Biochemist: The target is the ricin B-type lectin domain of Drosophila melanogaster N-acetylgalactosaminyltransferase 4.

Target sequence: AAGIIQNVANPVYCLDNMGKSTEEAVGMFSCADNRTHPQPNQFWELSIFRDLRMKGFDSVCLDVHEGPPNATVWMWSCHSQGGNQFWYYDRQTQRLVHGENNKRCLEGFVENGIAKVVANSCENGNDRQRWEFG

Starting minibinder: RDDALSPDQQAIVAEYRAEGGPDARLRLVFTVDGKERVEEVPLELVRSSDGSVTVAGLSEDAKRALVQMLARVVRAQAEFEADRNQ

Co-folded model of the target and the binder:
């Protein structure tokens, strides 16, 4: 799958690398209006190896850097070996599920006016963990 | 064979190809003898006379690397689906 990744609970916001290429926290930013040519910062691809990459930039991948429960989600060099870069998009529940060891779900939320993402324990019925991909 | 795709791995490739269309490509970064290798090919499956299925154009080392990488994907997806029913 490829495209923008819009948060269901906060639909004004889309997953965004915040203009950084590596070792920087990923966040959410106002969704790009141009669906034909999304801004590069919001244009993701779930690769055949089930990592999330910036479309057209195969060198950096969405990565969970710190341990549970408040694991930070970062951009990191792609290695295609799963682990901290493994994501499964469950179209039935719309969750982006992370983990080979500890199952986590990408969660977007707004705290004190700041739009953030984390990898958090998966929770049924939590729209902050639902994403419209594509 | 350690360089041919299992049916589950073939399904992953087919799904990705269907989503990416006829221009879908595979870019594989892997290590051989301590050196990083990169191979990029159109994502096309080829069946050999012995029935084995591979991605066309990959070197033998790349074929083995791909099988190892996709084995992790198959395992992780199976674990997710098992957990989802709890």
């Amino acid at each position: 799958a490829a495209g923008i990744i819009q948060n269901v609970a906060n639909p004004v916001y889309c997953l965004d690398n915040m203009g950084k290429s590596t070792e920087e926290a990923v966040g959410m930013f106002s969704c790009a209006d141009n669906r034909t040519h999304p801004q590069p910062n919001q244009f993701w691809e779930l690769s055949i190896f089930r990592d999330l990459r910036m479309k057209g930039f195969d060198s950096v991948c969405l990565d969970v850097h710190e341990g549970p429960p408040n694991a930070t989600v970062w951009m990191w060099s792609c290695h295609s070996q799963g682990g901290n870069q493994f994501w499964y998009y469950d179209r039935q529940t719309q969750r982006l599920v992370h983990g080979e060891n500890n199952k986590r779900c990408l969660e977007g939320f707004v705290e004190n006016g700041i739009a953030k993402v984390v990898a958090n324990s998966c929770e049924n019925g939590n729209d902050r963990q639902r994403w419209e991909f594509g | 064979r350690d360089d041919a795709l299992s049916p589950d791995q073939q399904a992953i490739v087919a799904e990705y190809r269907a989503e990416g269309g006829p221009d879908a490509r595979l870019r594989l970064v892997f290590t051989v003898d301590g050196k990083e290798r990169v191979e990029e090919v159109p994502l096309e499956l080829v069946r050999s006379s012995d029935g084995s299925v591979t991605v066309a154009g990959l070197s033998e080392d790349a074929k083995r690397a791909l099988v190892q990488m996709l084995a992790r994907v198959v395992r992780a997806q199976a674990e997710f689906e098992a957990d989802r029913n709890q």

Structural biologist: Every structure and outcome here is a computed prediction, with no laboratory measurement behind it.

Biochemist: What does D83E do in the binder's second helix?

Structural biologist: It scores level with the starting design, which remains the baseline. Aspartate only grazes the target's K103, and so does glutamate. The longer side chain keeps the negative charge but finds no closer partner.

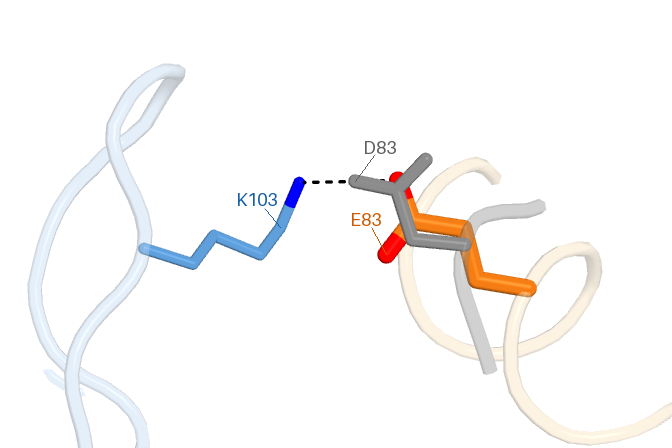
D83E beside K103, with the old side chain gray, the new one orange and target residues blue. These views use one predicted model apiece and draw its polar contacts as dashes; the description keeps to bonds found in a majority of the models.

Biochemist: And R72K, in the same helix?

Structural biologist: The ranking is essentially unchanged, so arginine stays. It hydrogen-bonds to the backbone of the target's Q81, and lysine also bonds to Q81. In this setting, either positive side chain seems able to do the job.

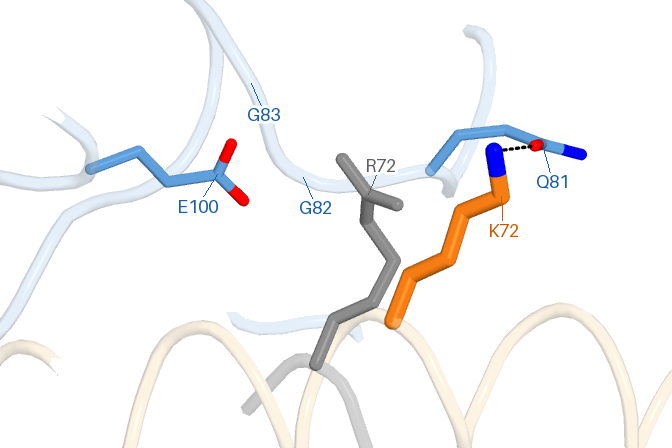
R72K with target residues Q81, G82, G83 and E100.

Biochemist: What about adding a hydroxyl with F80Y?

Structural biologist: The calculation has no real preference, and the substitution is not kept. Both rings lie against the target's Y88, D90, V97 and K103. Tyrosine adds a hydrogen bond to D90, but such a bond may merely replace one to water.

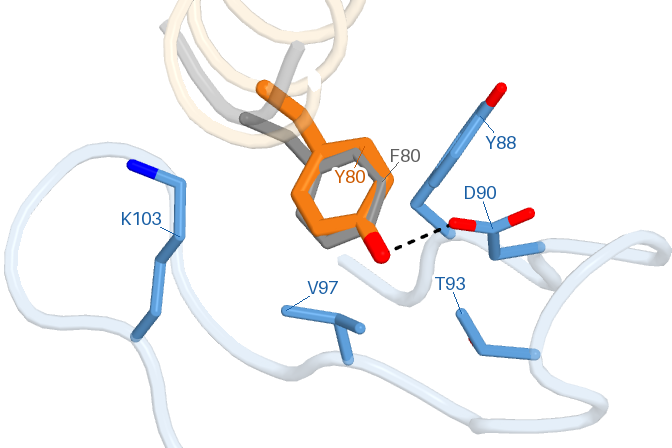
F80Y with target residues Y88, D90, T93, V97 and K103.

Biochemist: How does Q77W fare, one helical turn earlier?

Structural biologist: It ranks far worse. Glutamine hydrogen-bonds to the target's R50 and rests against Y88. With tryptophan, the binder cannot be placed reliably, so there are no new contacts to interpret. Losing that bond and introducing a bulky ring are both plausible causes.

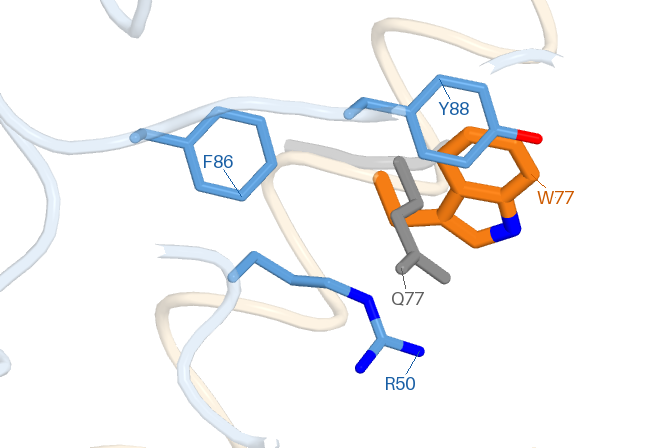
Q77W laid onto the earlier design's pose, with target residues R50, F86 and Y88.

Biochemist: What happens with M69N, also in the second helix?

Structural biologist: This design scores above the baseline and replaces it. Methionine touches the target's F49 and S80. Asparagine keeps the F49 contact and hydrogen-bonds to the S80 backbone, so a short amide may suit this loop better than a greasy chain. The binder's V29 also gains contact with the target's H79, while I12 takes over from V13 against the target's I48.

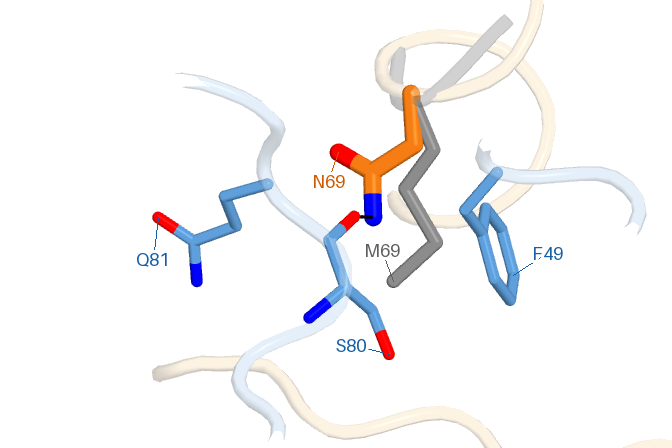
M69N with target residues F49, S80 and Q81.

Biochemist: With N69 in place, what does V73M do?

Structural biologist: The calculation strongly disfavors it. Valine sits against the target's F49 and R50, and methionine touches both while also reaching F86. The contacts alone don't explain the drop, though a longer chain may be hard to accommodate in the middle of the interface.

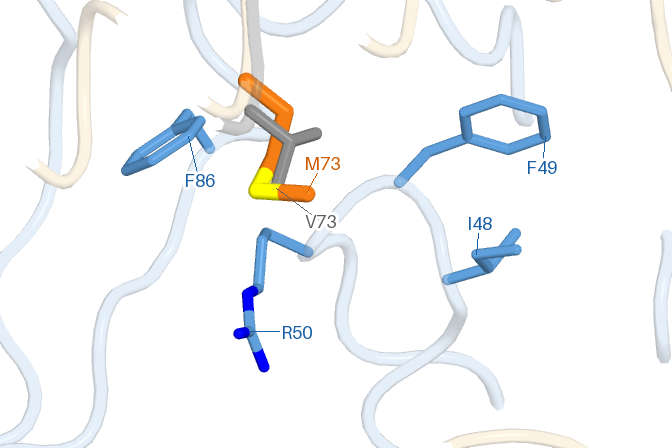
V73M with target residues I48, F49, R50 and F86.

Biochemist: And F80I?

Structural biologist: It is expected to be a stronger binder, and the baseline becomes M69N/F80I. Isoleucine keeps phenylalanine's contacts with the target's Y88 and V97, trading K103 for F86. The binder's Q77, E81 and R84 gain contacts with the target's R50, Y88 and T93, respectively, although binder D83 loses a salt bridge it had formed with K103. Replacing the ring probably lets the helix settle more snugly.

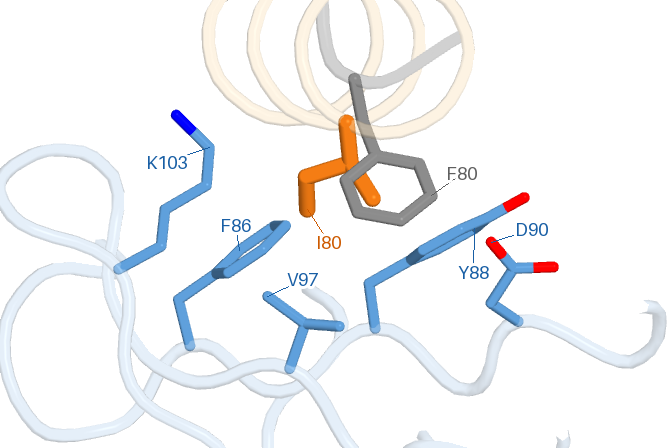
F80I with target residues F86, Y88, D90, V97 and K103.

Biochemist: What if that side chain is shortened with I80V?

Structural biologist: The design falls far below the baseline. Valine still meets the target's Y88 and V97 and touches K103, but no longer reaches F86. The binder's Q77 also loses its packing against the target's R50. Isoleucine's extra carbon appears to be needed to fill this hydrophobic patch.

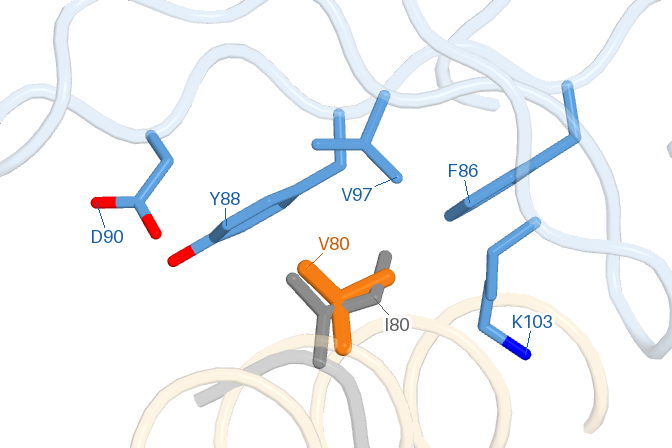
I80V with target residues F86, Y88, D90, V97 and K103.

Biochemist: How does A76E compare, a turn away?

Structural biologist: It ranks worse, so alanine stays. Its small methyl group fits against the target's F86 and E100. Glutamate preserves the F86 contact but brings a negative charge close to E100, and repulsion between the two is a likely cost.

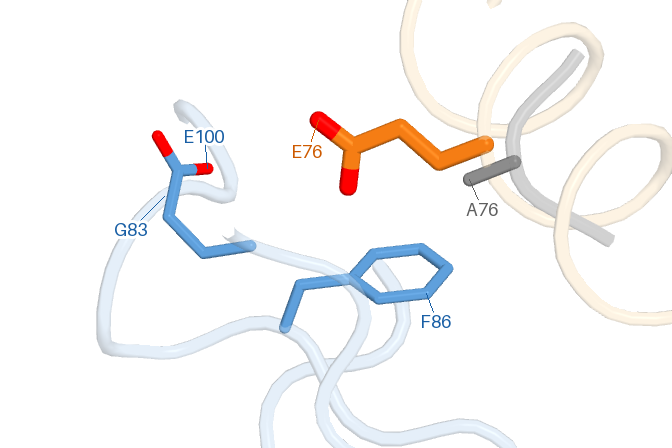
A76E with target residues G83, F86 and E100.

Biochemist: Over in the binder's first helix, what about E15W?

Structural biologist: It is predicted to bind much more weakly. In this baseline, glutamate only brushes the target's R50, whereas tryptophan lies against both L46 and R50. Elsewhere, the binder's R27 leaves the target's D58 and S59 and ends up near the like-charged R53, and binder V29 loses the target's H79. The ring may gain its contacts by shifting the binder at the expense of others.

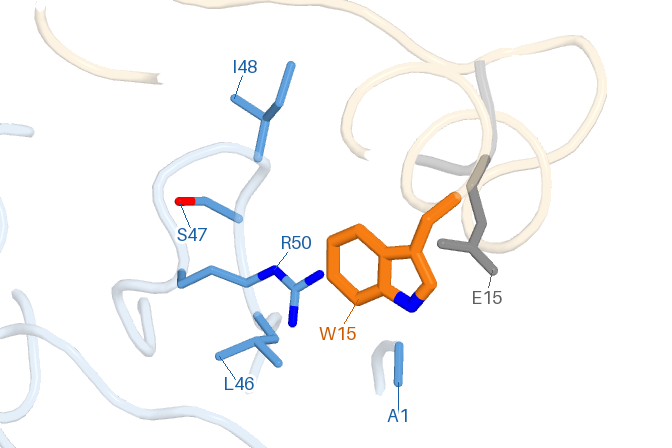
E15W with target residues A1, L46, S47, I48 and R50.

Biochemist: What does R72K do on the M69N/F80I baseline?

Structural biologist: Here it scores far below the baseline. Arginine now forms a salt bridge with the target's E100 as well as its hydrogen bond to the Q81 backbone, and lysine hardly reaches either. The starting design lacks that bridge, which may be why the same substitution is neutral there. Arginine's longer, forked side chain can serve both partners at once.

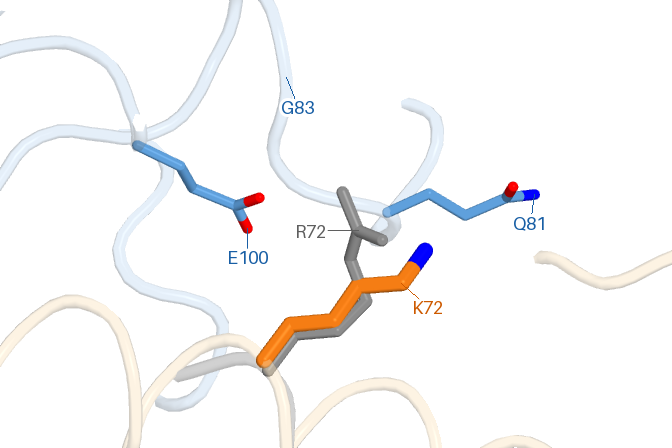
R72K with target residues Q81, G83 and E100.

Biochemist: And R72H?

Structural biologist: That is heavily disfavored too. Histidine hydrogen-bonds to the target's E100, but the salt bridge and the Q81 bond are gone, as is the backbone hydrogen bond from binder V29 to target S80. Shorter and mostly uncharged, histidine seems unable to stand in for arginine, which is retained.

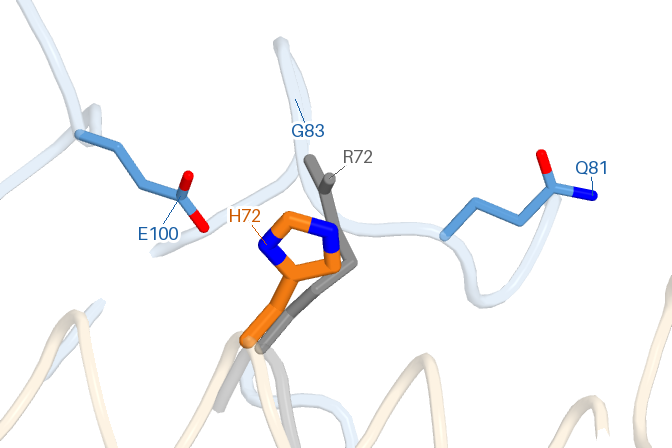
R72H with target residues Q81, G83 and E100.

Biochemist: What comes of L70M, in the second helix?

Structural biologist: It scores below the baseline. Leucine touches both I48 and F49 on a hydrophobic target loop, while methionine keeps only I48. The binder's V13 and E19 pick up contacts with the target's I48 and A1, but these apparently don't compensate for the poorer fit at F49.

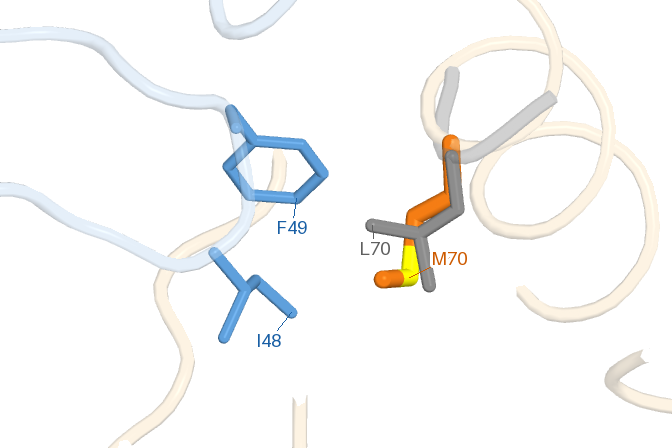
L70M with target residues I48 and F49.

Biochemist: And L26W, in the binder's first strand?

Structural biologist: It ranks about even with the baseline, so leucine stays. Tryptophan keeps leucine's contacts with the target's I48 and F49 and extends to E45 and S47. Meanwhile, the binder's Y16 gives up its hydrogen bond to the target's E45 for bonds to R50 and the backbones of L46 and S47. There seems to be room for a large ring here, with gains and losses roughly cancelling.

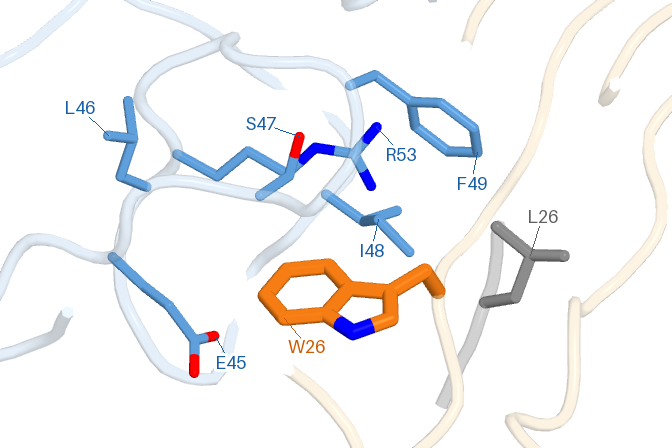
L26W with target residues E45, L46, S47, I48, F49 and R53.

Biochemist: How does L70F turn out?

Structural biologist: A much weaker binder is expected. Phenylalanine touches the target's I48 and F49, just as leucine does, but binder R27 loses target D58, and binder V29 loses its backbone bond to target S80. The rigid ring may nudge that strand away. Together with methionine, this suggests that shape matters at position 70 as well as hydrophobicity.

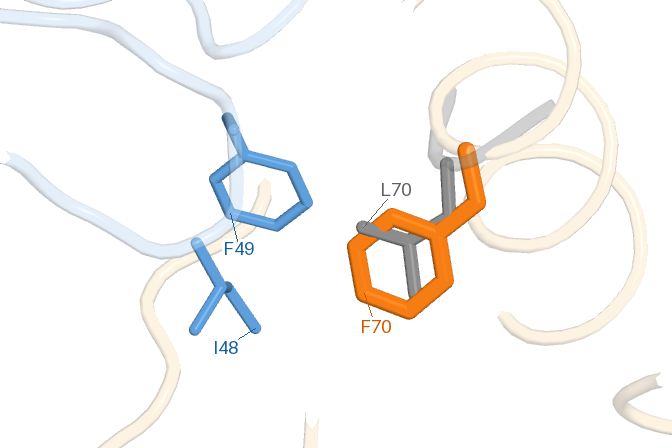
L70F with target residues I48 and F49.

Biochemist: What about V73Y?

Structural biologist: It ranks far worse. Tyrosine retains valine's contacts with the target's F49 and R50, reaches G82 and F86, and hydrogen-bonds to the backbones of F49, S80 and G82. However, the binder's I12, Y16 and R27 lose packing against the target's I48, E45 and D58, respectively. As with methionine, I suspect the site is too tight for a larger side chain, whatever bonds it adds.

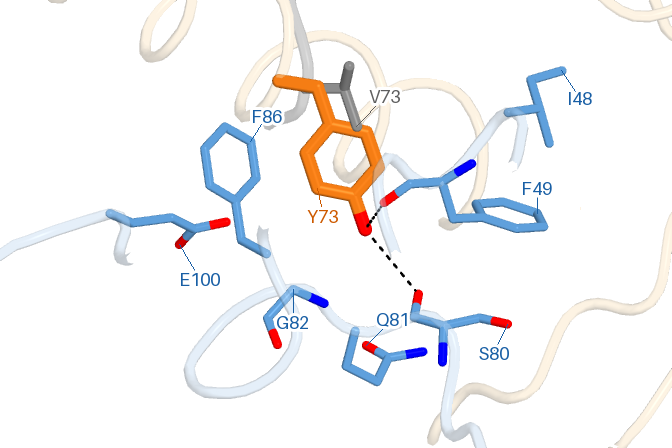
V73Y with target residues I48, F49, S80, Q81, G82, F86 and E100.

Biochemist: Which design comes out best overall?

Structural biologist: M69N/F80I, which ranks far better than the starting design and has a confidently predicted interface.

Final sequence: RDDALSPDQQAIVAEYRAEGGPDARLRLVFTVDGKERVEEVPLELVRSSDGSVTVAGLSEDAKRALVQNLARVVRAQAEIEADRNQ

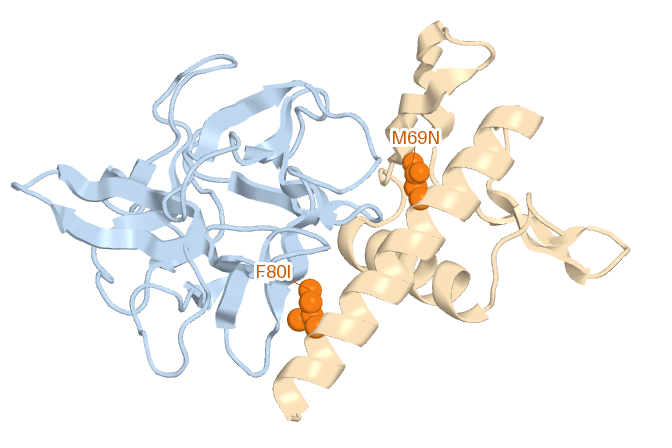
The final complex, with the target pale blue, the binder pale orange and the substituted side chains N69 and I80 as orange spheres.

Biochemist: So what does this target want from a binder?

Structural biologist: The predictions favor closely fitted hydrophobic side chains, mostly along the binder's second helix. The target's I48 and F49 are surrounded by the binder's I12, Y16, L26, L28, L66, L70 and V73. Leucine is preferred at 70 and compact valine at 73, while 26 tolerates tryptophan. Against the target's F86, Y88 and V97, isoleucine at 80 is favored over both phenylalanine and valine, with a small alanine nearby at 76.

Polar side chains do well where they reach specific partners: binder N69 to the target's S80 backbone, R72 to its Q81 backbone and E100, and Q77 to its R50. Binder R84 also pairs with target D90, though that position is untested.

The calculations argue against extra bulk at binder positions 15, 70, 73 and 77, a negative charge at 76, and shortening R72 once it bridges to the target's E100. Added contacts alone are a poor guide, especially when they displace those the binder already makes.